Scientist: The target is an AraC/XylS-type helix-turn-helix domain protein from Paenibacillus: MFETIAEEARNQLLHGRTFADQVYKWVTRCMPSSFPSVKDAASNFNVSVRTLQSNLKQEQATYNQLFNKARMEFAVHYLKIPHFTVGEIAYLLQFSEPSAFQSAFKRWTGLPPGQFRETCRYKQRGVPYNK

The starting nanobody is: QVQLVESGGGLVQAGGSLRLSCAASGATLGINVMTWFRQAPGKEREFVAAVTWIGGVTTYLPSVKGRFTISRDNAKNTVYLQMSSLKPEDTAVYYCGGRENFDNPRSDSGVYWGQGTQVTVSS

Here is the predicted structure of the unmutated complex.
């Protein structure tokens, strides 16, 4: 319908229809239920791992970059849930240790995970932050 | 590669409002931080605001905090700068930029730039 066509057009503008966009979108749909390897992605797209990597390289991307971008999207989601500690989130997203997660999250968002969580807490209260 | 196109500038009286837009196209998956800088004649380029794709974390130049709001339209790969309570001091060419990561968000190194849009605030 018109809404579906408009949604498709917006997705093309935001993510494009490149192979890298397709891989990223697929990885994002797999998470958080599974954390697909490059081998899993190659199987899904009916190509060898080498072909997958070559296609992504032509777009100046790597599978690891797309995978980590997706992980950080879900990190944001988990940080909004008060029952998960930063350490638990690190392991849920398959980081080897919490410090690795904290460094990666800060690189992507500019804030450590704990500080990011505090900003979400203030916004959820619906009261303007004026301190 | 990546193309950034600004629009929405113009002439406005002090106290007025403008909304700047920056549309990004091309290989945009490598852009994770969108920024606005401005430059008045004879002055150095000045950081104004930034927003991260992941998390939507915003940062503002102190003198514009509370008056300017940076936001991103998820559907359009477009970043906005809503400017209100404009002052003559805000007169400048405003530039949209895109960068890979939040390391040195105030740096103009490693940034894809648009052409700029003129904002003029009369007293």
């Amino acid at each position: 319908m018109f809404e579906t066509i408009a949604e498709e057009a917006r997705n093309q503008l935001l993510h494009g229809r490149t192979f890298a966009d397709q891989v990223y979108k697929w990885v994002t749909r797999c998470m958080p239920s599974s954390f697909p390897s490059v081998k899993d992605a190659a199987s899904n797209f009916n190509v060898s791992v080498r072909t997958l990597q070559s296609n992504l390289k032509q777009e100046q991307a790597t599978y690891n970059q797309l995978f980590n971008k997706a992980r950080m999207e879900f990190a944001v989601h988990y940080l909004k849930i008060p029952h998960f500690t930063v350490g638990e989130i690190a392991y849920l997203l398959q980081f080897s240790e919490p410090s690795a997660f904290q460094s990666a999250f800060k690189r992507w968002t500019g804030l450590p995970p704990g500080q990011f969580r505090e900003t979400c807490r203030y916004k959820q209260r619906g009261v303007p932050y004026n301190k | 590669q990546v193309q950034l196109v600004e629009s929405g500038g113009g002439l406005v009286q002090a106290g007025g409002s403008l909304r700047l837009s920056c549309a990004a196209s091309g290989a945009t998956l490598g852009i994770n931080v969108m920024t606005w800088f401005r430059q008045a004649p004879g002055k150095e380029r000045e950081f104004v605001a930034a927003v991260t794709w992941i998390g939507g974390v915003t940062t503002y130049l102190p003198s514009v905090k509370g008056r300017f709001t940076i936001s991103r339209d998820n559907a359009k790969n477009t970043v906005y700068l809503q400017m209100s309570s404009l002052k003559p001091e805000d007169t400048a060419v405003y530039y949209c930029g895109g960068r890979e990561n939040f390391d040195n968000p105030r740096s103009d190194s490693g940034v894809y730039w648009g052409q700029g849009t003129q904002v003029t605030v009369s007293s």

Where do they meet?

Colleague: The structures and binding outcomes here are all computed predictions, not measurements. Numbering runs sequentially along each chain, without an antibody scheme. The nanobody's CDR1 loop lies against target Ala20, Asp21, Leu66 and Lys69. CDR2 covers a largely hydrophobic patch around target Met72, Trp108, Leu111 and Phe116, while CDR3 meets target Arg107.

Scientist: Each step modifies the template, our best nanobody so far. What about the swaps Glu100Val and Asn101Ile in CDR3? Glu100 grazes target Gln65, and Asn101 rests against target Arg107.

Colleague: The pair is predicted to bind more weakly, so the template stays. No reliable pose emerges. Losing two polar groups beside polar partners may be the cost.

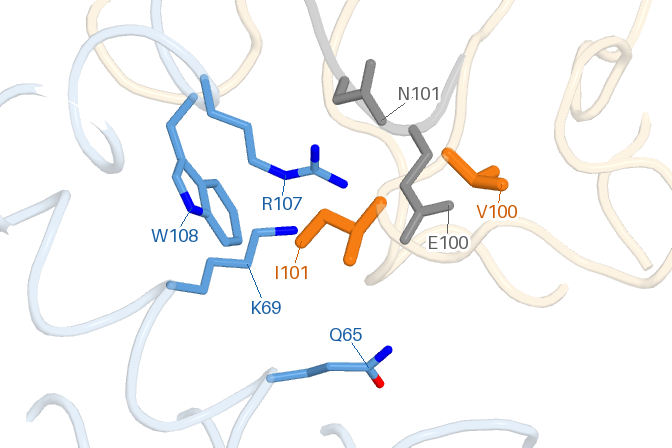
Glu100Val and Asn101Ile overlaid on the earlier pose near target Gln65 and Arg107, with old side chains gray, new ones orange and target residues blue. Throughout, dashed lines are the polar contacts of just the one model drawn; the text counts only contacts that most of the models share.

Scientist: And Asn32Tyr with Thr52Ile? Asn32 in CDR1 hydrogen-bonds to target Lys69 and touches Trp108; Thr52 in CDR2 contacts target Thr109.

Colleague: That is predicted to destabilize the complex severely, and the binder's placement becomes uncertain. Tyrosine may be too large for the asparagine's niche, though either swap could be responsible.

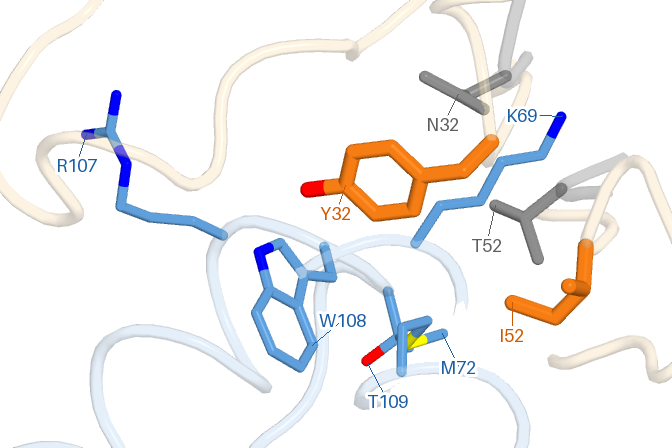
Asn32Tyr and Thr52Ile near target Lys69, Trp108 and Thr109.

Scientist: What of Leu29Trp with Phe102Tyr? Leu29 sits against target Ala20, Asp21 and Leu66, with a backbone hydrogen bond to Lys69. Phe102 bonds backbone to backbone with target Arg107 and touches Thr109 and Gly110.

Colleague: This variant is predicted to bind more tightly and becomes the template. The pose shifts, and Trp29 adds packing against target Tyr24, Ala61 and Lys69, plus a hydrogen bond to Asp21. Tyr102 keeps the phenylalanine's contacts. The indole's broad face and NH group plausibly suit this partly polar pocket, although the swaps are not tested separately.

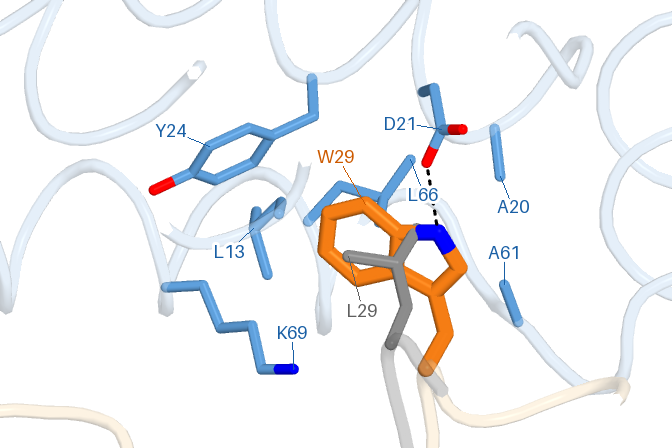
Leu29Trp among target Ala20, Asp21, Tyr24, Ala61, Leu66 and Lys69.

Scientist: In CDR2, Ile54 lies against target Met72, Glu73 and Trp108, while Gly55 skims target Val76 and Phe116. How do Ile54Leu and Gly55Ser fare?

Colleague: They are predicted to be very harmful, leaving no dependable pose. Leucine branches differently and may fit less snugly, or the loop may need glycine's small size and backbone freedom.

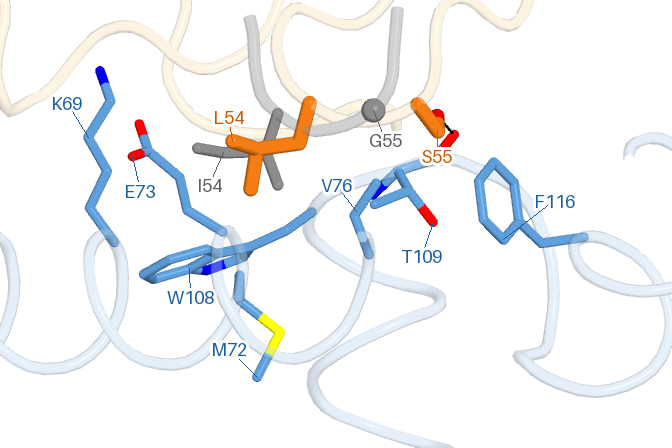
Ile54Leu and Gly55Ser beside target Met72, Val76, Trp108 and Phe116.

Scientist: Take Trp29His and Gly30Gln. Trp29 occupies the pocket by target Tyr24, and Gly30 only brushes target Gln60 and Gln65.

Colleague: The step is predicted to be harmless but no real gain, so the template stays. In a shifted pose, His29 loses target Ala61 but hydrogen-bonds to Asp21 and Lys69, and Gln30 bonds to target Gln60. Polar contacts may offset the smaller ring.

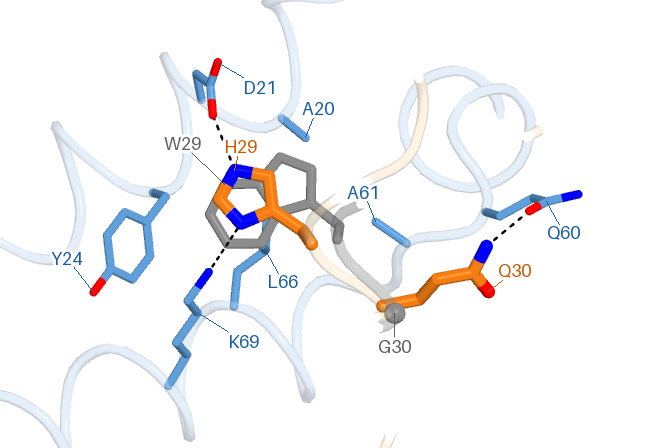
Trp29His and Gly30Gln with target Asp21, Tyr24, Gln60 and Lys69.

Scientist: How about Trp53Leu and Asn101Phe? Trp53 has no lasting target contact, and Asn101 now scarcely reaches target Arg107.

Colleague: Together they are predicted to stabilize the complex, and both are carried forward. Leu53 also lacks a steady partner, but Phe101 settles against target Arg107 and Trp108. Elsewhere, binder Lys65 gains packing and a hydrogen bond with target Asn130, while Trp29 loses its backbone bond to target Lys69. An aromatic ring suits arginine and tryptophan neighbors, which may contribute to the gain.

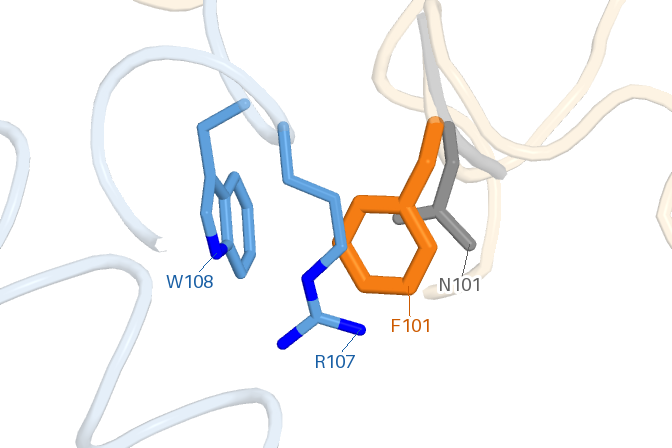
Asn101Phe beside target Arg107 and Trp108.

Scientist: Val57 contacts target Thr109, Leu111 and Phe116, and Asp103 lightly touches target Arg107. What happens with Val57Glu and Asp103Phe?

Colleague: The nanobody is predicted to bind far more weakly and cannot be placed with confidence. A carboxylate is probably costly on that hydrophobic patch, and the other swap removes a negative charge near the target's arginine.

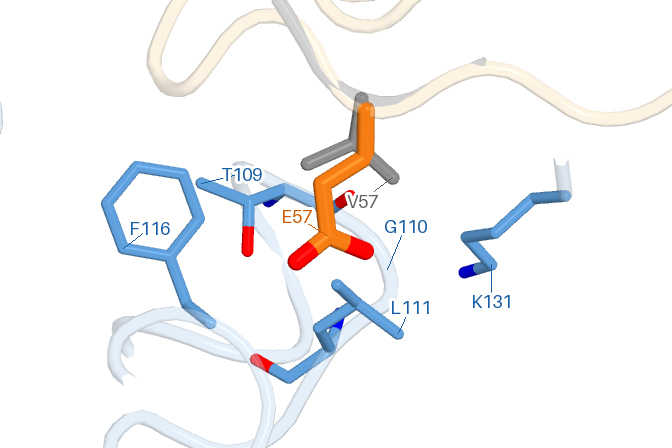
Val57Glu overlaid on the earlier pose near target Thr109, Leu111 and Phe116.

Scientist: And Gly55Thr with Tyr102His? Gly55 still skims target Val76 and Phe116; Tyr102 has its backbone bond to target Arg107 and touches Gly110.

Colleague: This step is predicted to be very harmful, with no trustworthy pose. Histidine could in principle keep a backbone bond, so I suspect the branched threonine strains CDR2, but that remains an inference.

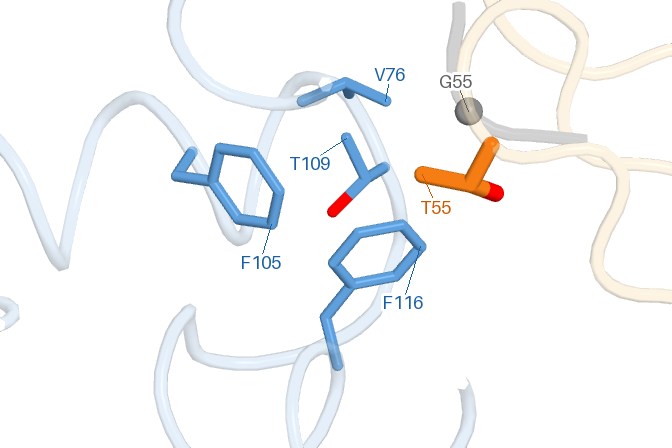
Gly55Thr near target Val76, Thr109 and Phe116.

Scientist: Consider Ile54Leu with Phe101Val. Ile54 contacts target Lys69, Met72, Glu73 and Trp108, while Phe101 leans on target Arg107 and Trp108.

Colleague: They are predicted to destabilize the complex greatly, and its geometry is unresolved. Valine lacks the ring's reach, and a second loss involving Leu54 suggests that shape matters there as well as hydrophobicity.

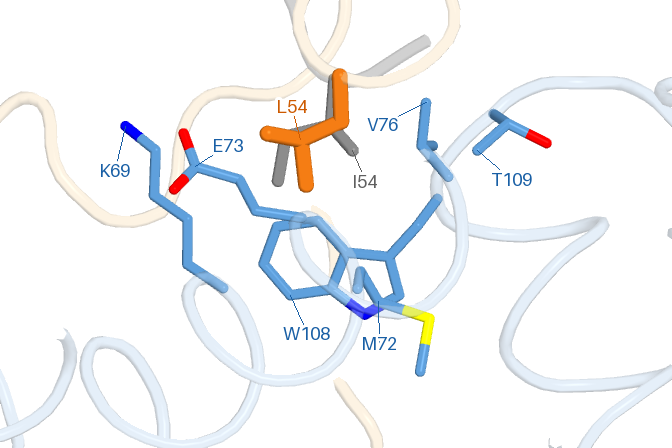
Ile54Leu among target Lys69, Met72, Glu73 and Trp108.

Scientist: What about Thr52Ile with Glu100Val? Thr52 touches target Thr109, and Glu100 now hydrogen-bonds to target Gln65.

Colleague: Much weaker binding is predicted, without a convincing pose. Valine's side chain cannot make that hydrogen bond, and isoleucine may fit poorly. Both swaps also appear in earlier losses, but neither appears alone.

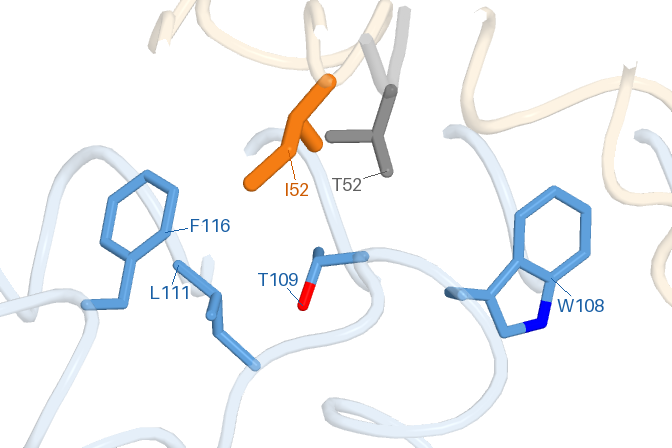
Thr52Ile near target Trp108, Thr109 and Leu111.

Scientist: Gly30 brushes target Gln60 and Gln65, and Gly55 borders target Val76 and Phe116. How do Gly30Thr and Gly55Asp do?

Colleague: They are predicted to be very harmful, and no clear arrangement emerges. Replacing two glycines may restrict both loops, while aspartate would bring charge to a nonpolar surface.

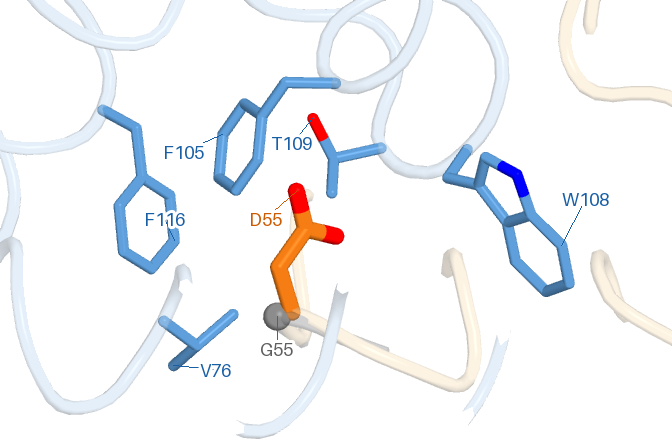
Gly55Asp overlaid on the earlier pose near target Val76, Phe105 and Phe116.

Scientist: And Thr52Trp with Arg106Tyr? Thr52 rests on target Thr109, while Arg106 in CDR3 has no consistent target contact.

Colleague: This pair is predicted to be helpful and joins the template. Trp52 spans target Thr109 and Gly110; Tyr106 finds no steady partner. Binder Trp29 and Ile31 gain backbone bonds to target Lys69, and Ile54 reaches target Thr109. In exchange, binder Lys65 leaves target Asn130, and Tyr102 loses its bond to target Arg107. A flat indole may cover the exposed surface around the target's glycine well, though Tyr106 could help indirectly.

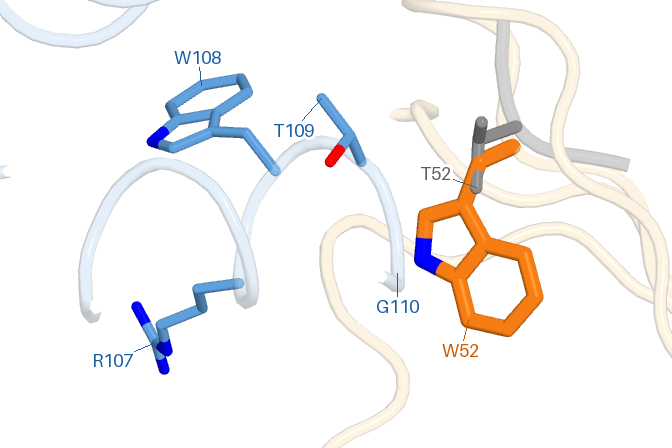
Thr52Trp beside target Trp108, Thr109 and Gly110.

Scientist: Take Gly55Arg and Phe101Trp, with Gly55 at the edge of target Val76 and Phe116, and Phe101 against target Arg107 and Trp108.

Colleague: The variant is predicted to bind far more weakly, with no reliable placement. Both swaps add bulk, so crowding at either site is plausible.

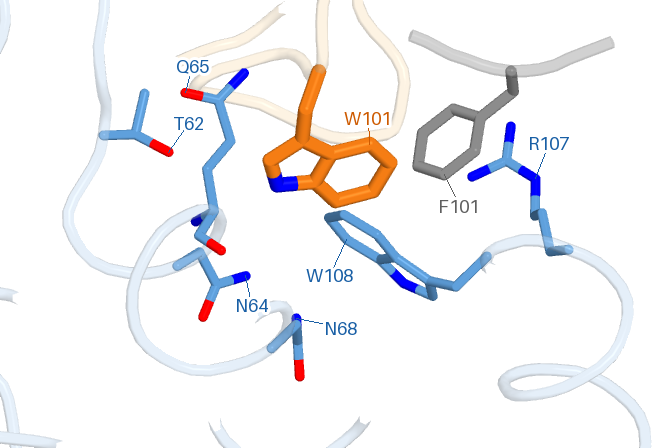
Phe101Trp overlaid on the earlier pose near target Gln65, Arg107 and Trp108.

Scientist: What of Phe101Tyr with Tyr112Asp? Phe101 has those same two partners, and binder Tyr112 grazes target Gln60.

Colleague: That is predicted to be harmful. Tyr101 keeps target Arg107 but loses Trp108, and Asp112 makes no lasting contact. CDR1 also loses both backbone bonds to target Lys69, and binder Ala27 parts from target Glu59. The added hydroxyl may displace the ring, or the new charge may disturb the loops.

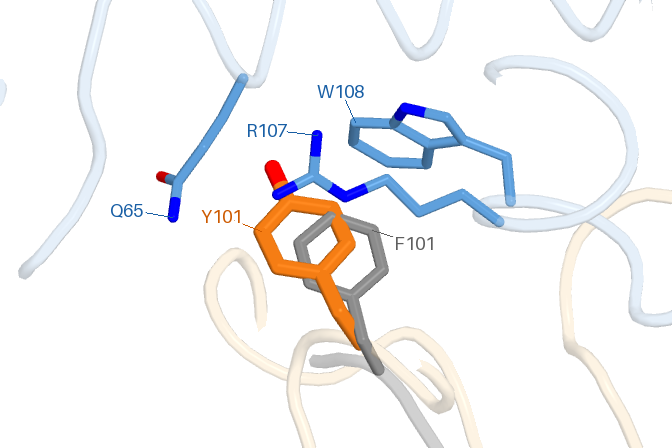
Phe101Tyr with target Gln65, Arg107 and Trp108.

Scientist: Trp52 covers target Thr109 and Gly110, and Gly55 just reaches target Val76 and Phe116. What do Trp52Tyr and Gly55Asn do?

Colleague: They are predicted to destabilize the complex severely. Locally, contacts grow: Tyr52 adds target Trp108, while Asn55 hydrogen-bonds to target Thr109 and presses against Phe116. But the pose shifts, CDR1 loses both backbone bonds to target Lys69, and Ile54 leaves target Thr109. The local gains seem to cost the overall fit.

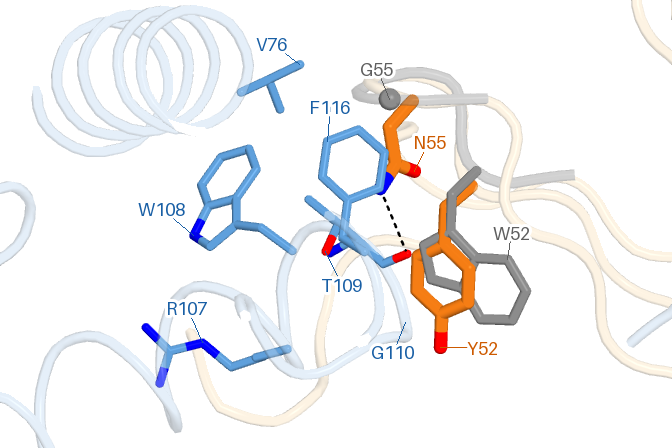
Trp52Tyr and Gly55Asn near target Trp108, Thr109, Gly110 and Phe116.

Scientist: How about Ala27Gln with Phe101Gln? Ala27 in CDR1 touches target Glu59 and Gln60; Phe101 lies on target Arg107 and Trp108.

Colleague: This nanobody is predicted to bind much more weakly. Gln27 keeps only target Glu59, while Gln101 retains both partners. CDR1's two backbone bonds to target Lys69 disappear, as does binder Asp103's salt bridge to target Arg107. Glutamine may be a poor substitute for an aromatic face, or the longer residue at 27 may nudge CDR1.

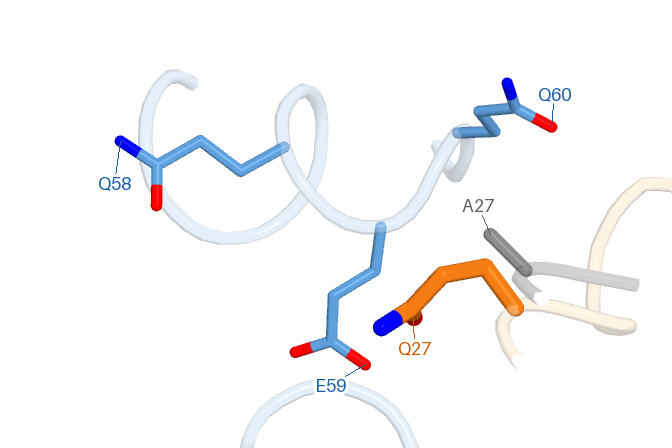
Ala27Gln beside target Gln58, Glu59 and Gln60.

Scientist: And Gly55Pro with Tyr112Trp? Both old residues make only glancing contact, Gly55 with target Val76 and Phe116, and Tyr112 with target Gln60.

Colleague: The step is predicted to be very harmful. Pro55 nestles against target Val76, Thr109 and Phe116, and Trp112 has no steady partner. However, Ile54 loses target Trp108 and Thr109, and binder Asn32's hydrogen bond moves from target Trp108 to Lys69. Rigid proline may reshape the loop at its neighbor's expense.

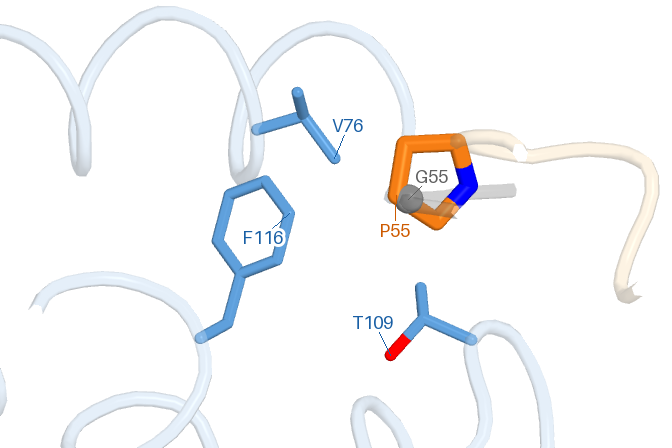
Gly55Pro near target Val76, Thr109 and Phe116.

Scientist: Consider Trp29Val with Val57Trp. Trp29 contacts target Ala20, Asp21, Tyr24, Ala61, Leu66 and Lys69, while Val57 sits on target Leu111 and Phe116.

Colleague: Far weaker binding is predicted. Val29 keeps the backbone bond to target Lys69 but otherwise touches only Ala20 and Leu66. Trp57 keeps target Leu111 and trades Phe116 for Gly110, Thr119 and Tyr129. Binder Ile31 loses its bond to target Lys69. One site is probably underfilled and the other overfilled.

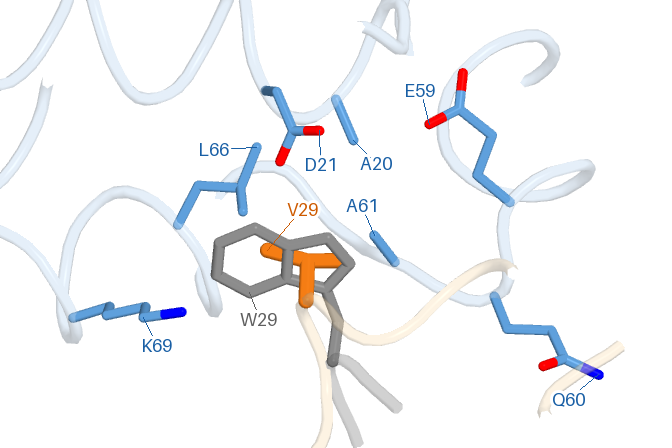
Trp29Val among target Ala20, Asp21, Ala61, Leu66 and Lys69.

Scientist: Which design comes out best overall?

Colleague: The template carrying Leu29Trp, Thr52Trp, Trp53Leu, Asn101Phe, Phe102Tyr and Arg106Tyr. It is predicted to bind far more tightly than the start, with moderate confidence in its interface. Its sequence is: QVQLVESGGGLVQAGGSLRLSCAASGATWGINVMTWFRQAPGKEREFVAAVWLIGGVTTYLPSVKGRFTISRDNAKNTVYLQMSSLKPEDTAVYYCGGREFYDNPYSDSGVYWGQGTQVTVSS

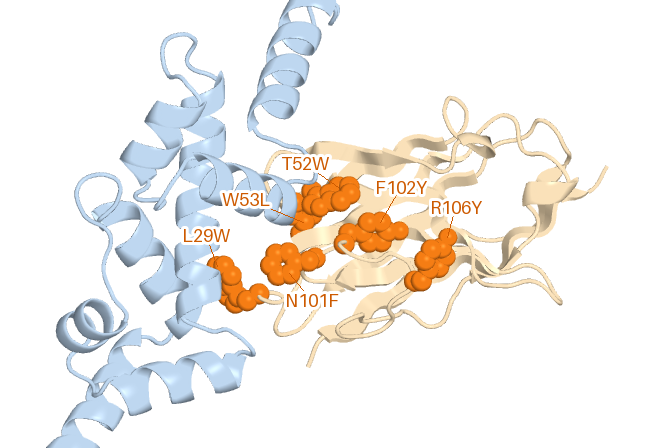
The final complex, with the target pale blue, the binder pale orange and side chains that differ from the start as orange spheres.

Scientist: So what does this target want from a binder?

Colleague: Every swap comes paired, so single-position preferences are inferences. In CDR1, the predictions favor a ring at 29 for the pocket by target Tyr24: tryptophan, or histidine alongside Gln30. They also favor a backbone placed to bond with target Lys69, and Asn32 beside target Trp108.

In CDR2, they favor broad Trp52 over target Thr109 and Gly110, branched Ile54 against target Met72 and Trp108, and compact, nonpolar Val57 on target Leu111 and Phe116. In CDR3, they favor Phe101 against target Arg107 and Trp108, with two acidic neighbors: Glu100 for target Gln65 and Asp103 for target Arg107.

They argue against charge on the hydrophobic patch, a small aliphatic residue at 29, and local gains that unseat other contacts. Most consistently, they favor leaving binder Gly55 alone: it hardly touches the target, yet every variant replacing it is predicted to bind far more weakly.